Engineer: What are the two starting sequences?

Analyst: Residues are numbered sequentially along each chain.

Target, 3-phosphoglycerate kinase from Atopomonas, possibly only one domain of it: MLKQIVAWGGLCCALPAWAFPIEVTPQFVGAPLQYEAQALARNMAVLHVRNDTSQAQRCSVRLSNGPEGDQWRRVQLAPGEKAAVSASFQREVVRLRIWLNCQPQ

Binder, a nanobody (VHH), as it starts: QVQLQESGGGLVEAGGSLRLSCLGSGLFSSLDFTGWFRQAPGKEREFVASIDSRSGSTNYADSVKGRFTISRDNAKNTVYLQMSSLKPEDTAVYYCAGTAFGSPPVWGQGTQVTVSS

Structure prediction before any mutation:
Amino acid sequence: MLKQIVAWGGLCCALPAWAFPIEVTPQFVGAPLQYEAQALARNMAVLHVRNDTSQAQRCSVRLSNGPEGDQWRRVQLAPGEKAAVSASFQREVVRLRIWLNCQPQ
Amino acid sequence: QVQLQESGGGLVEAGGSLRLSCLGSGLFSSLDFTGWFRQAPGKEREFVASIDSRSGSTNYADSVKGRFTISRDNAKNTVYLQMSSLKPEDTAVYYCAGTAFGSPPVWGQGTQVTVSS
């Protein structure tokens, strides 16, 4: 299972000083969805999810900044639908882990 | 492509109010996420508020919760930030931003907000 890491400017090692790595671990019961994560501030990130499958999907998203408690988001996506899932944290983020779990409804 | 332009900044006394506007041009409707960020001199940019274009759900930084309200007017391609009970700590350049799947983030040029004590 490949983890998706988004590199700024086409160079994976040339990140802004405030940028942090985001590790997305997907788990799809059915056909896979498309996703993309990015940091927008030192303490904030967005996960984009797009349902290119032929079935409605129910997704849960768990976001972890380590010692801060986990945040949970749920989103339902009709075929072709997309959503942006955002989370902000009280502390600057050193590494963000995201678990994206989707299943057909 | 999308361009964002902020307006409405200025000087205001502590306890006062301001409304910021973020006007989008081009494919504004293609943005899945829109939000406000701020940067004080010598500090990193920080999140303020966001609104999801699909659901209208909002998120706020803890430091502004209860004082700031984000809203979006799709007919005018505009995102607003209503700021009230302003504090000197809110002094910053405020940026509007938007993101869409597969594209880099779009940022406005910023608008200065200065809150005097």
């Amino acid at each position: 299972m490949l983890k998706q890491i988004v590199a700024w400017g086409g160079l994976c090692c040339a990140l802004p000083a405030w940028a942090f790595p985001i590790e997305v671990t997907p788990q799809f019961v059915g056909a896979p969805l498309q996703y993309e994560a990015q940091a927008l501030a030192r303490n904030m990130a967005v996960l984009h999810v797009r349902n290119d499958t032929s079935q409605a999907q129910r997704c849960s998203v768990r976001l972890s900044n380590g010692p801060e408690g986990d945040q949970w988001r749920r989103v339902q996506l009709a075929p072709g639908e997309k959503a942006a899932v955002s989370a902000s944290f009280q502390r600057e983020v050193v590494r963000l882990r995201i678990w994206l779990n989707c299943q057909p409804q | 492509q999308v361009q964002l332009q902020e307006s409405g900044g200025g000087l205001v006394e502590a306890g006062g109010s301001l409304r910021l506007s973020c006007l989008g041009s081009g494919l504004f409707s293609s943005l899945d996420f829109t939000g406000w960020f701020r940067q004080a001199p010598g500090k990193e940019r920080e999140f303020v508020a966001s609104i999801d274009s699909r659901s209208g759900s909002t998120n706020y930084a803890d430091s502004v919760k209860g004082r700031f309200t984000i809203s979006r007017d799709n007919a005018k391609n505009t995102v607003y930030l209503q700021m009230s009970s302003l504090k000197p700590e809110d002094t910053a350049v405020y940026y509007c931003a938007g993101t869409a799947f597969g594209s880099p983030p779009v940022w406005g040029q910023g608008t200065q907000v200065t809150v005097s004590s």

Engineer: Where do they meet?

Analyst: The modelled site is mostly target strands: Gln34 to Leu40, Met44 to Arg50 and Glu81 to Ser88, plus loop residues such as Trp18 and Arg42. The binder's CDR3 lies along the first two stretches, where its Phe101 touches Gln34, Tyr35, Glu36, His48 and Arg50. Its Phe33 and Phe37 cover the greasy patch around Leu40 and Met44. Charged pairs surround this: binder Asp32 with target Lys82, Glu44 with Arg42, and Arg54 with Glu81. Structures and outcomes alike are computed, not measured, so whether any design really binds is unknown.

Engineer: The first variant carries p.Ala100Arg, in CDR3. A small side chain becomes a long, positive one. What happens?

Analyst: Predicted binding is essentially unchanged, so the parent stays as it is. Ala100 only grazes target His48. Arg100 adds light touches to Glu36 and Gln38 but forms no salt bridge, which may be why the extra length brings so little.

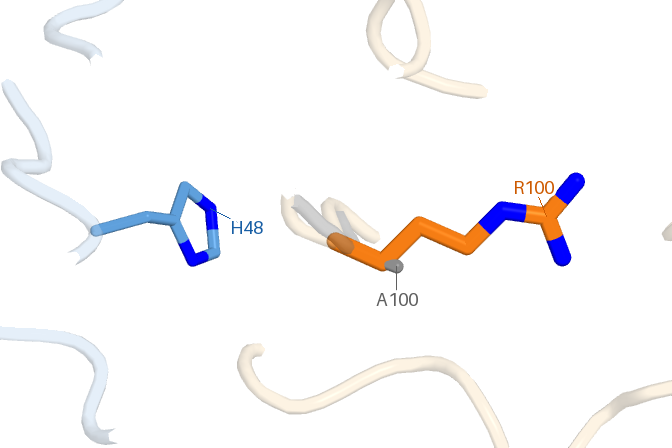
Close-up of p.Ala100Arg, with the old side chain gray, the new one orange and the target's His48 blue. The close-ups each come from a single predicted structure, whose polar contacts are dashed; a bond that most other predictions lack is treated as absent in the text.

Engineer: Next is p.Asp52Ile in CDR2, near target Ala84. It swaps a negative charge for a branched, greasy side chain.

Analyst: This substitution is predicted to strengthen binding, and it is carried forward into the parent. Asp52 makes only marginal contact with Ala84, whereas Ile52 rests firmly against it. A likely reason is that a nonpolar side chain suits a nonpolar neighbor better than a charge does. The model also gains hydrogen bonds elsewhere, from binder Asn59 to target Ser88 and from the backbone of binder Ser103 to target Gln38.

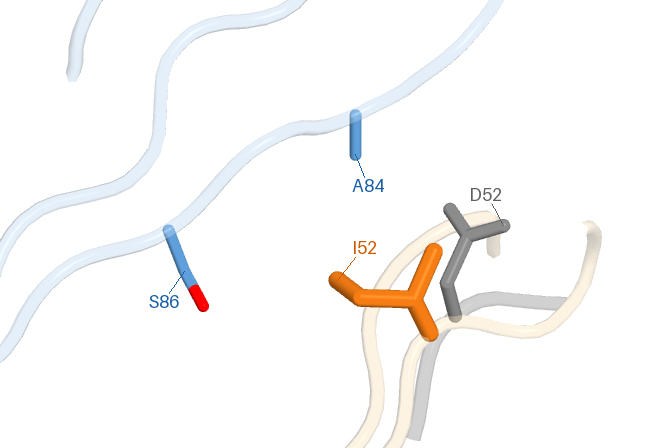
Close-up of p.Asp52Ile, with the target's Ala84 and Ser86.

Engineer: With Ile52 in place, consider p.Asp32Tyr in CDR1. Asp32 has a salt bridge to target Lys82, and tyrosine would give up that charge for an aromatic ring.

Analyst: It performs about level with the parent in silico, and is not kept. The salt bridge goes, but Tyr32 lies against both Lys82 and Ala83. The broader contact may roughly pay for the lost charge pair.

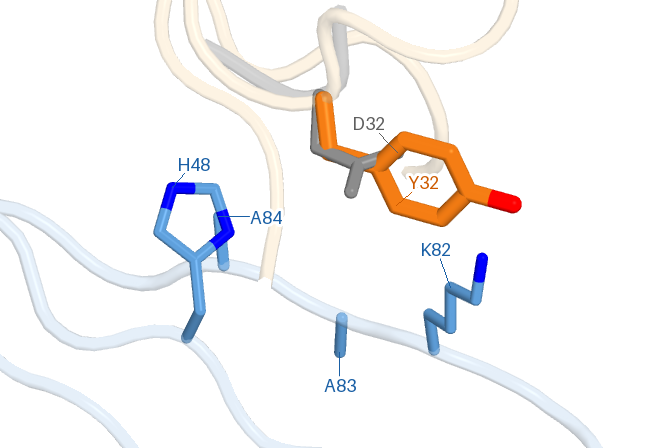
Close-up of p.Asp32Tyr, with the target's His48, Lys82, Ala83 and Ala84.

Engineer: Back to position 52, now with p.Ile52Lys. The chain stays long but ends in a positive charge.

Analyst: The variant underperforms the parent by a wide margin in silico, so Ile52 stays. Lys52 still touches Ala84 and even adds contact and a hydrogen bond to target Ser86. Those gains evidently don't compensate. The probable cost is placing a charge where the neighboring Ala84 offers it no partner.

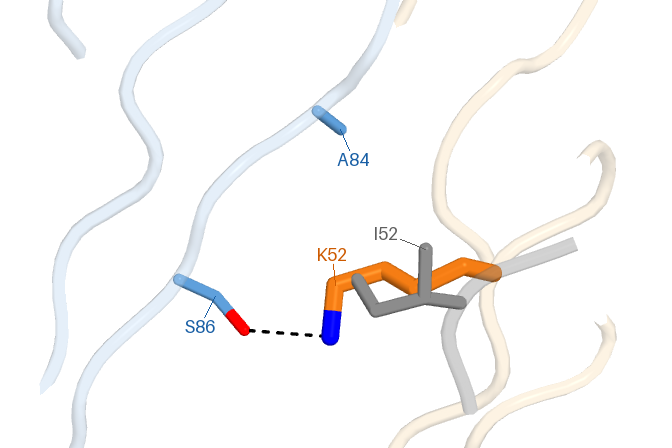
Close-up of p.Ile52Lys, with the target's Ala84 and Ser86.

Engineer: What about p.Phe101Asp, in CDR3? Phe101 spans five target residues, two of them His48 and Arg50. Aspartate is smaller, but negative.

Analyst: It is predicted to weaken binding, and the parent keeps Phe101. Asp101 gains salt bridges to target Arg50 and Lys82, yet of the old contacts by packing only His48 remains. The likely lesson is that new charge pairs don't replace the broad surface of the ring.

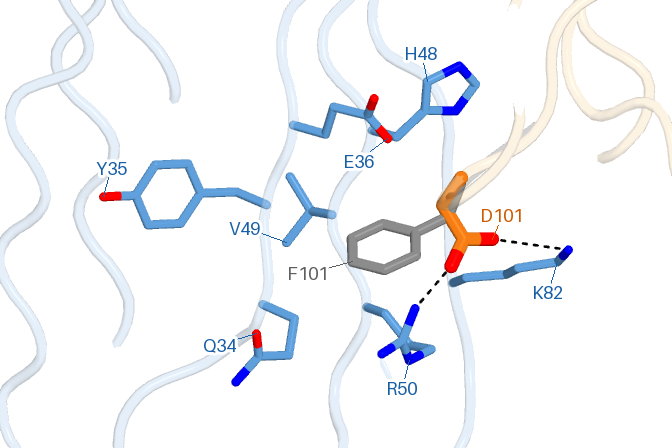
Close-up of p.Phe101Asp, with the target's Gln34, Tyr35, Glu36, His48, Val49, Arg50 and Lys82.

Engineer: Then p.Ser103Thr, two residues along. It adds one methyl group where the binder's backbone holds target Gln38.

Analyst: No real change is predicted, and the parent stands. The backbone hydrogen bond to Gln38 survives, as might be expected when only the side chain differs. Binder Arg45 loses its contact with target Trp18, with no visible penalty overall.

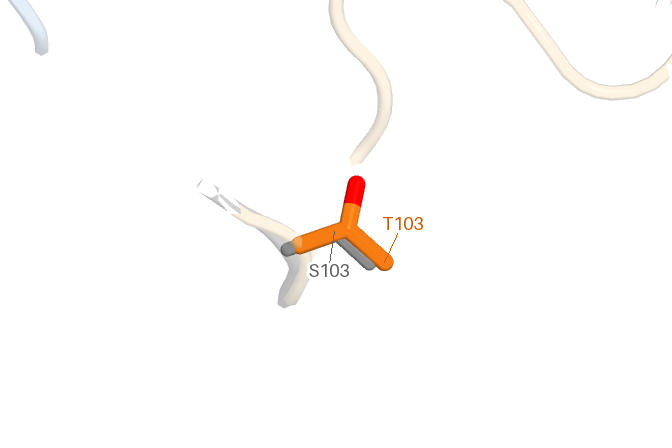
Close-up of p.Ser103Thr, where no target residue is close enough to be drawn.

Engineer: Now p.Gly102Arg, between those two positions. Gly102 uses its backbone to hold target Glu36, and arginine adds a large positive side chain near target Arg50.

Analyst: The variant matches the parent in silico, without displacing it. The backbone hydrogen bond to Glu36 remains. The new charge sits close to Arg50, which should be unfavorable, but any such cost seems too small to move the prediction.

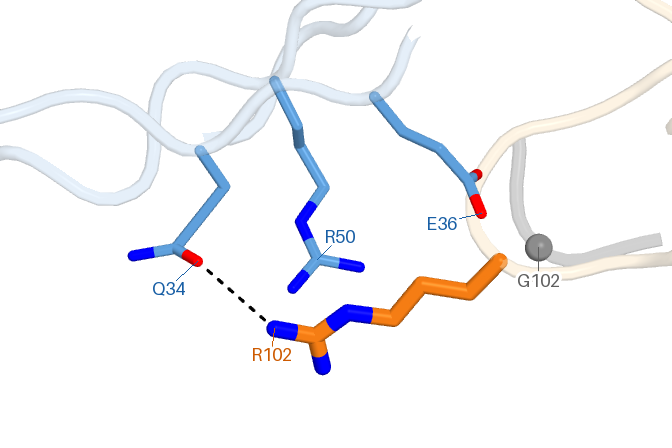
Close-up of p.Gly102Arg, with the target's Gln34, Glu36 and Arg50.

Engineer: At the far end of CDR3, p.Pro105Asp replaces a nonpolar residue that touches target Gln38 and Leu40 with a charged one.

Analyst: Predicted binding barely differs, so Pro105 is retained. Asp105 keeps contact with Leu40 but loses Gln38, and the Ser103 backbone hydrogen bond to Gln38 disappears too. Those losses would suggest a weaker variant; the contacts don't explain why it holds level.

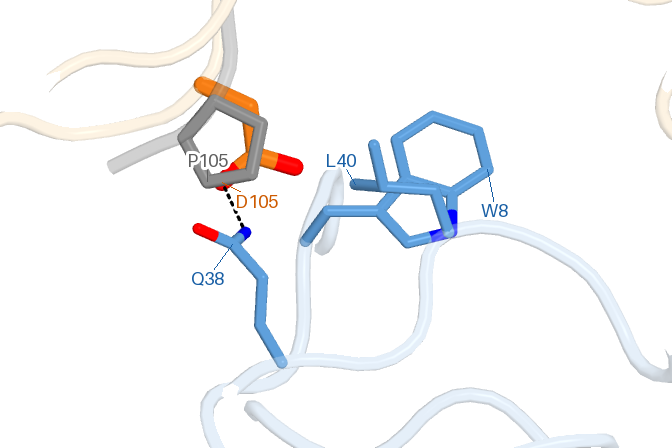
Close-up of p.Pro105Asp, with the target's Trp8, Gln38 and Leu40.

Engineer: In CDR1, p.Ser30Ala removes a hydroxyl group near target Lys82.

Analyst: The outcome is neutral, and the parent is unchanged. Both Ser30 and Ala30 make only a faint contact with Lys82. With so little touching the target, the hydroxyl probably has little to contribute.

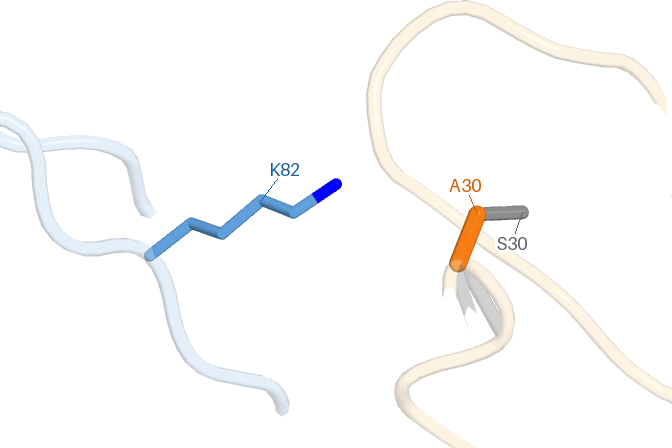
Close-up of p.Ser30Ala, with the target's Lys82.

Engineer: Return to position 32 with p.Asp32Leu. This again gives up the salt bridge to Lys82, this time for a greasy chain without a ring.

Analyst: It outperforms the parent in silico, and Leu32 joins Ile52 in the new parent. Leu32 lies against target Lys82 and Ala83. Nonpolar contact with Ala83 and the carbon chain of Lys82 may outweigh the lost charge pair. Tyr32 touches the same two residues without a gain, however, so the contacts alone don't explain leucine's advantage.

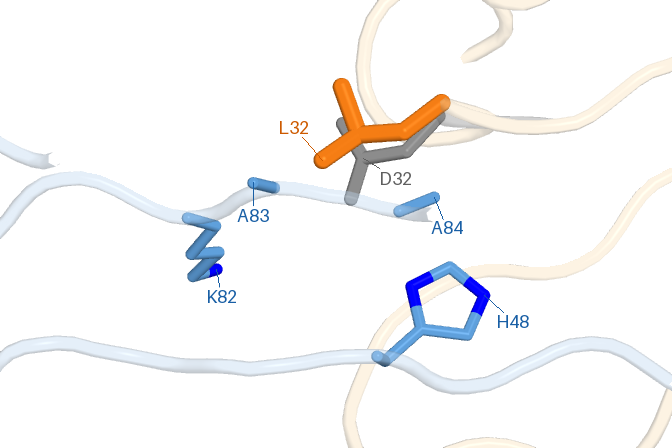
Close-up of p.Asp32Leu, with the target's His48, Lys82, Ala83 and Ala84.

Engineer: On that parent, p.Ala100Pro puts a rigid residue into CDR3, near target Glu36 and His48.

Analyst: It comes out about equal to the parent, which therefore stays. Pro100 gains a backbone hydrogen bond to His48, while the Ser103 backbone bond to Gln38 is lost. Nearby, Leu32 trades contact with Ala83 for contact with His48, and Thr99 no longer lies against His48. These gains and losses may roughly cancel.

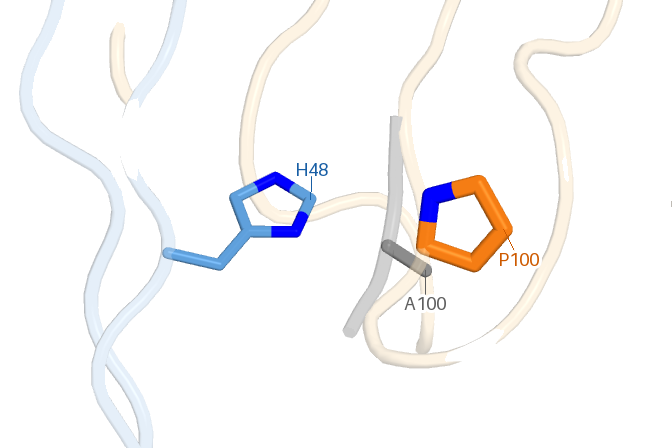
Close-up of p.Ala100Pro, with the target's His48.

Engineer: Position 101 again: p.Phe101Arg. Arginine is long, like phenylalanine, but positive, and target Arg50 is close.

Analyst: Binding is predicted to weaken severely, so Phe101 remains. Arg101 touches only Glu36 and His48, losing Gln34, Tyr35, Val49 and Arg50, and its charge sits near that of Arg50. Lost ring contact together with like-charge repulsion is a reasonable explanation.

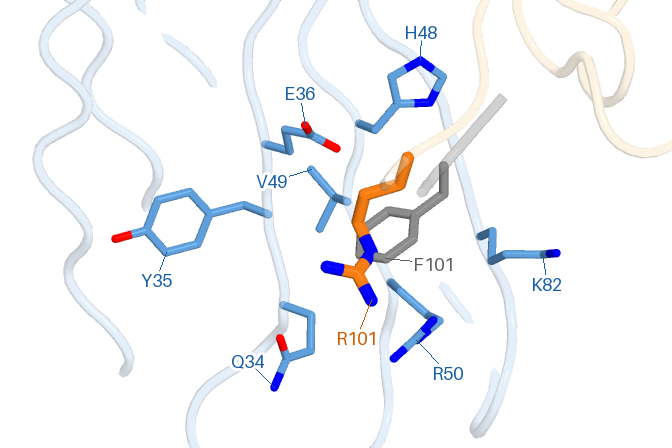
Close-up of p.Phe101Arg, with the target's Gln34, Tyr35, Glu36, His48, Val49, Arg50 and Lys82.

Engineer: How does p.Ile52Leu compare? It has the same atoms as isoleucine, branched differently.

Analyst: The two are nearly indistinguishable in silico, and Ile52 is kept. Leu52 also rests against Ala84. This fits the idea that greasy character matters here more than the exact branching.

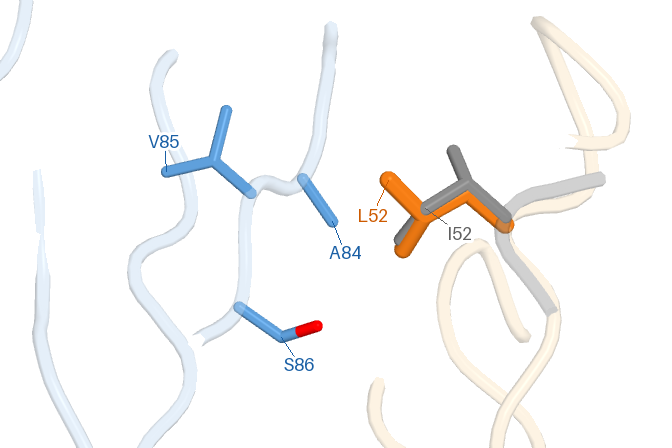
Close-up of p.Ile52Leu, with the target's Ala84, Val85 and Ser86.

Engineer: Then p.Thr99Val in CDR3. Thr99 touches target Leu40, Val46 and His48, and hydrogen-bonds to His48. Valine is similar in size but has no hydroxyl.

Analyst: The variant falls far behind the parent in silico, and Thr99 stays. Val99 still touches Leu40 and His48, but the hydrogen bond and the contact with Val46 are gone. Since the sizes are so close, the missing polar group is the likeliest cause.

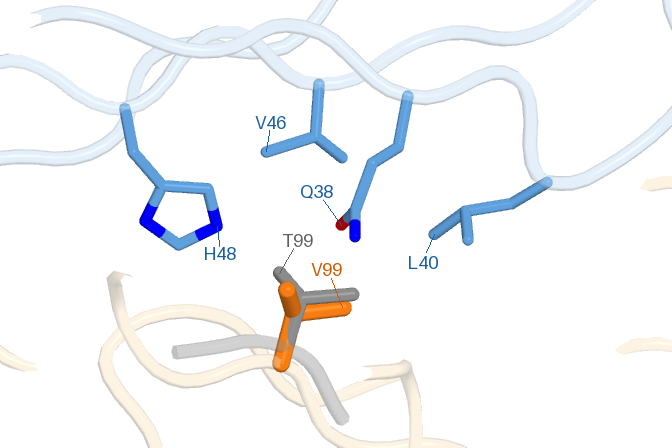
Close-up of p.Thr99Val, with the target's Gln38, Leu40, Val46 and His48.

Engineer: And p.Thr99Lys, which is polar but much longer and positive?

Analyst: This one is also predicted to weaken binding, so it is not adopted. Lys99 forms a salt bridge with target Glu36, and its backbone hydrogen-bonds to His48. Contact with Leu40 and Val46 is lost, as is the Ser103 backbone bond to Gln38. The long charged chain probably fits this partly greasy spot less well than compact threonine.

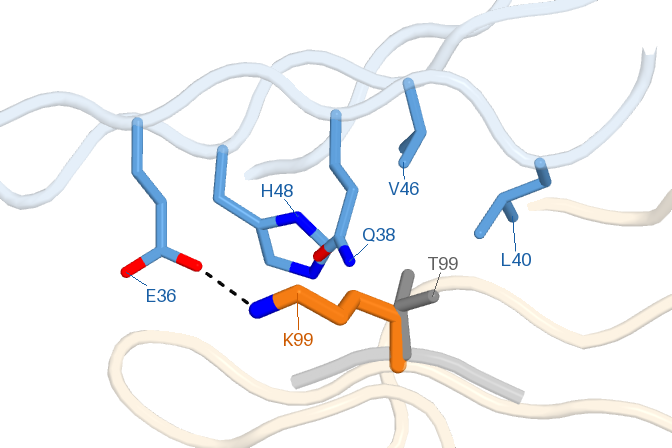
Close-up of p.Thr99Lys, with the target's Glu36, Gln38, Leu40, Val46 and His48.

Engineer: What does p.Gly102Gln do, giving position 102 a polar but uncharged side chain?

Analyst: Predicted binding holds steady, and Gly102 is retained. The backbone hydrogen bond to Glu36 persists, as it does with Arg102. Here the backbone seems to matter more than the side chain.

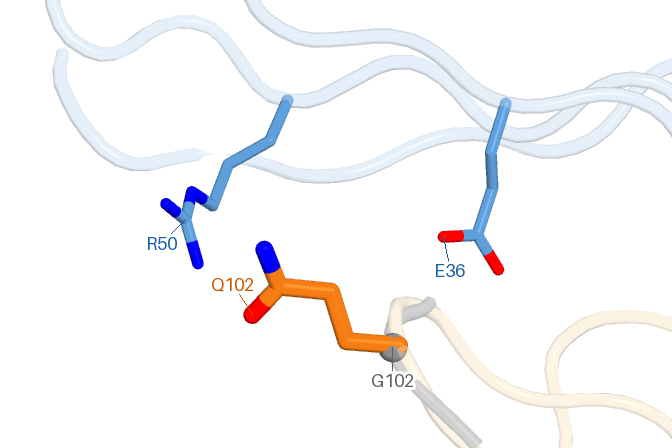
Close-up of p.Gly102Gln, with the target's Glu36 and Arg50.

Engineer: Which design is best overall?

Analyst: The parent carrying p.Asp52Ile and p.Asp32Leu, predicted to bind far better than the starting design.

Final binder: QVQLQESGGGLVEAGGSLRLSCLGSGLFSSLLFTGWFRQAPGKEREFVASIISRSGSTNYADSVKGRFTISRDNAKNTVYLQMSSLKPEDTAVYYCAGTAFGSPPVWGQGTQVTVSS

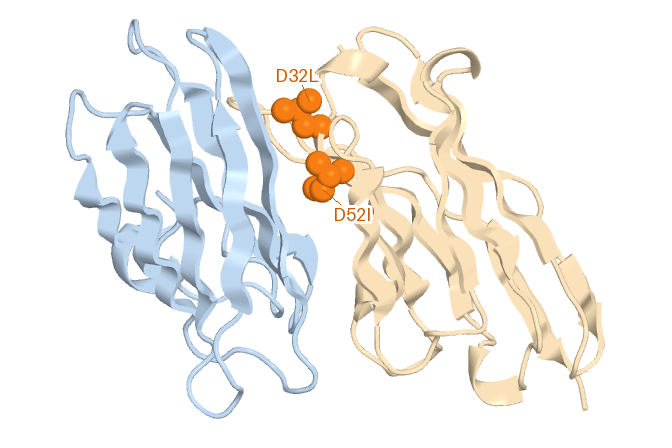
The whole final complex, with the target pale blue, the binder pale orange and the side chains that differ from the start as orange spheres.

Engineer: So what does this target want from a binder?

Analyst: The predictions favor a broad aromatic at 101, lying across target Gln34 to Glu36 and His48 to Arg50; neither charge tried there substitutes for it. Position 99 favors a compact side chain that can both hydrogen-bond to His48 and sit beside Leu40 and Val46. Position 52 favors an aliphatic residue against Ala84, with isoleucine and leucine about equal, and lysine is best avoided. At 32, leucine is favored over aspartate or tyrosine, though why it beats tyrosine remains unclear.

Positions 30, 100, 102, 103 and 105 tolerate the changes tried, so they offer freedom more than gain. Phe33, Phe37, Phe47 and the Glu44 and Arg54 salt bridges also line the modelled interface, but their importance is untested here. Above all, a new salt bridge or hydrogen bond is no guarantee of improvement when it costs a well-matched contact.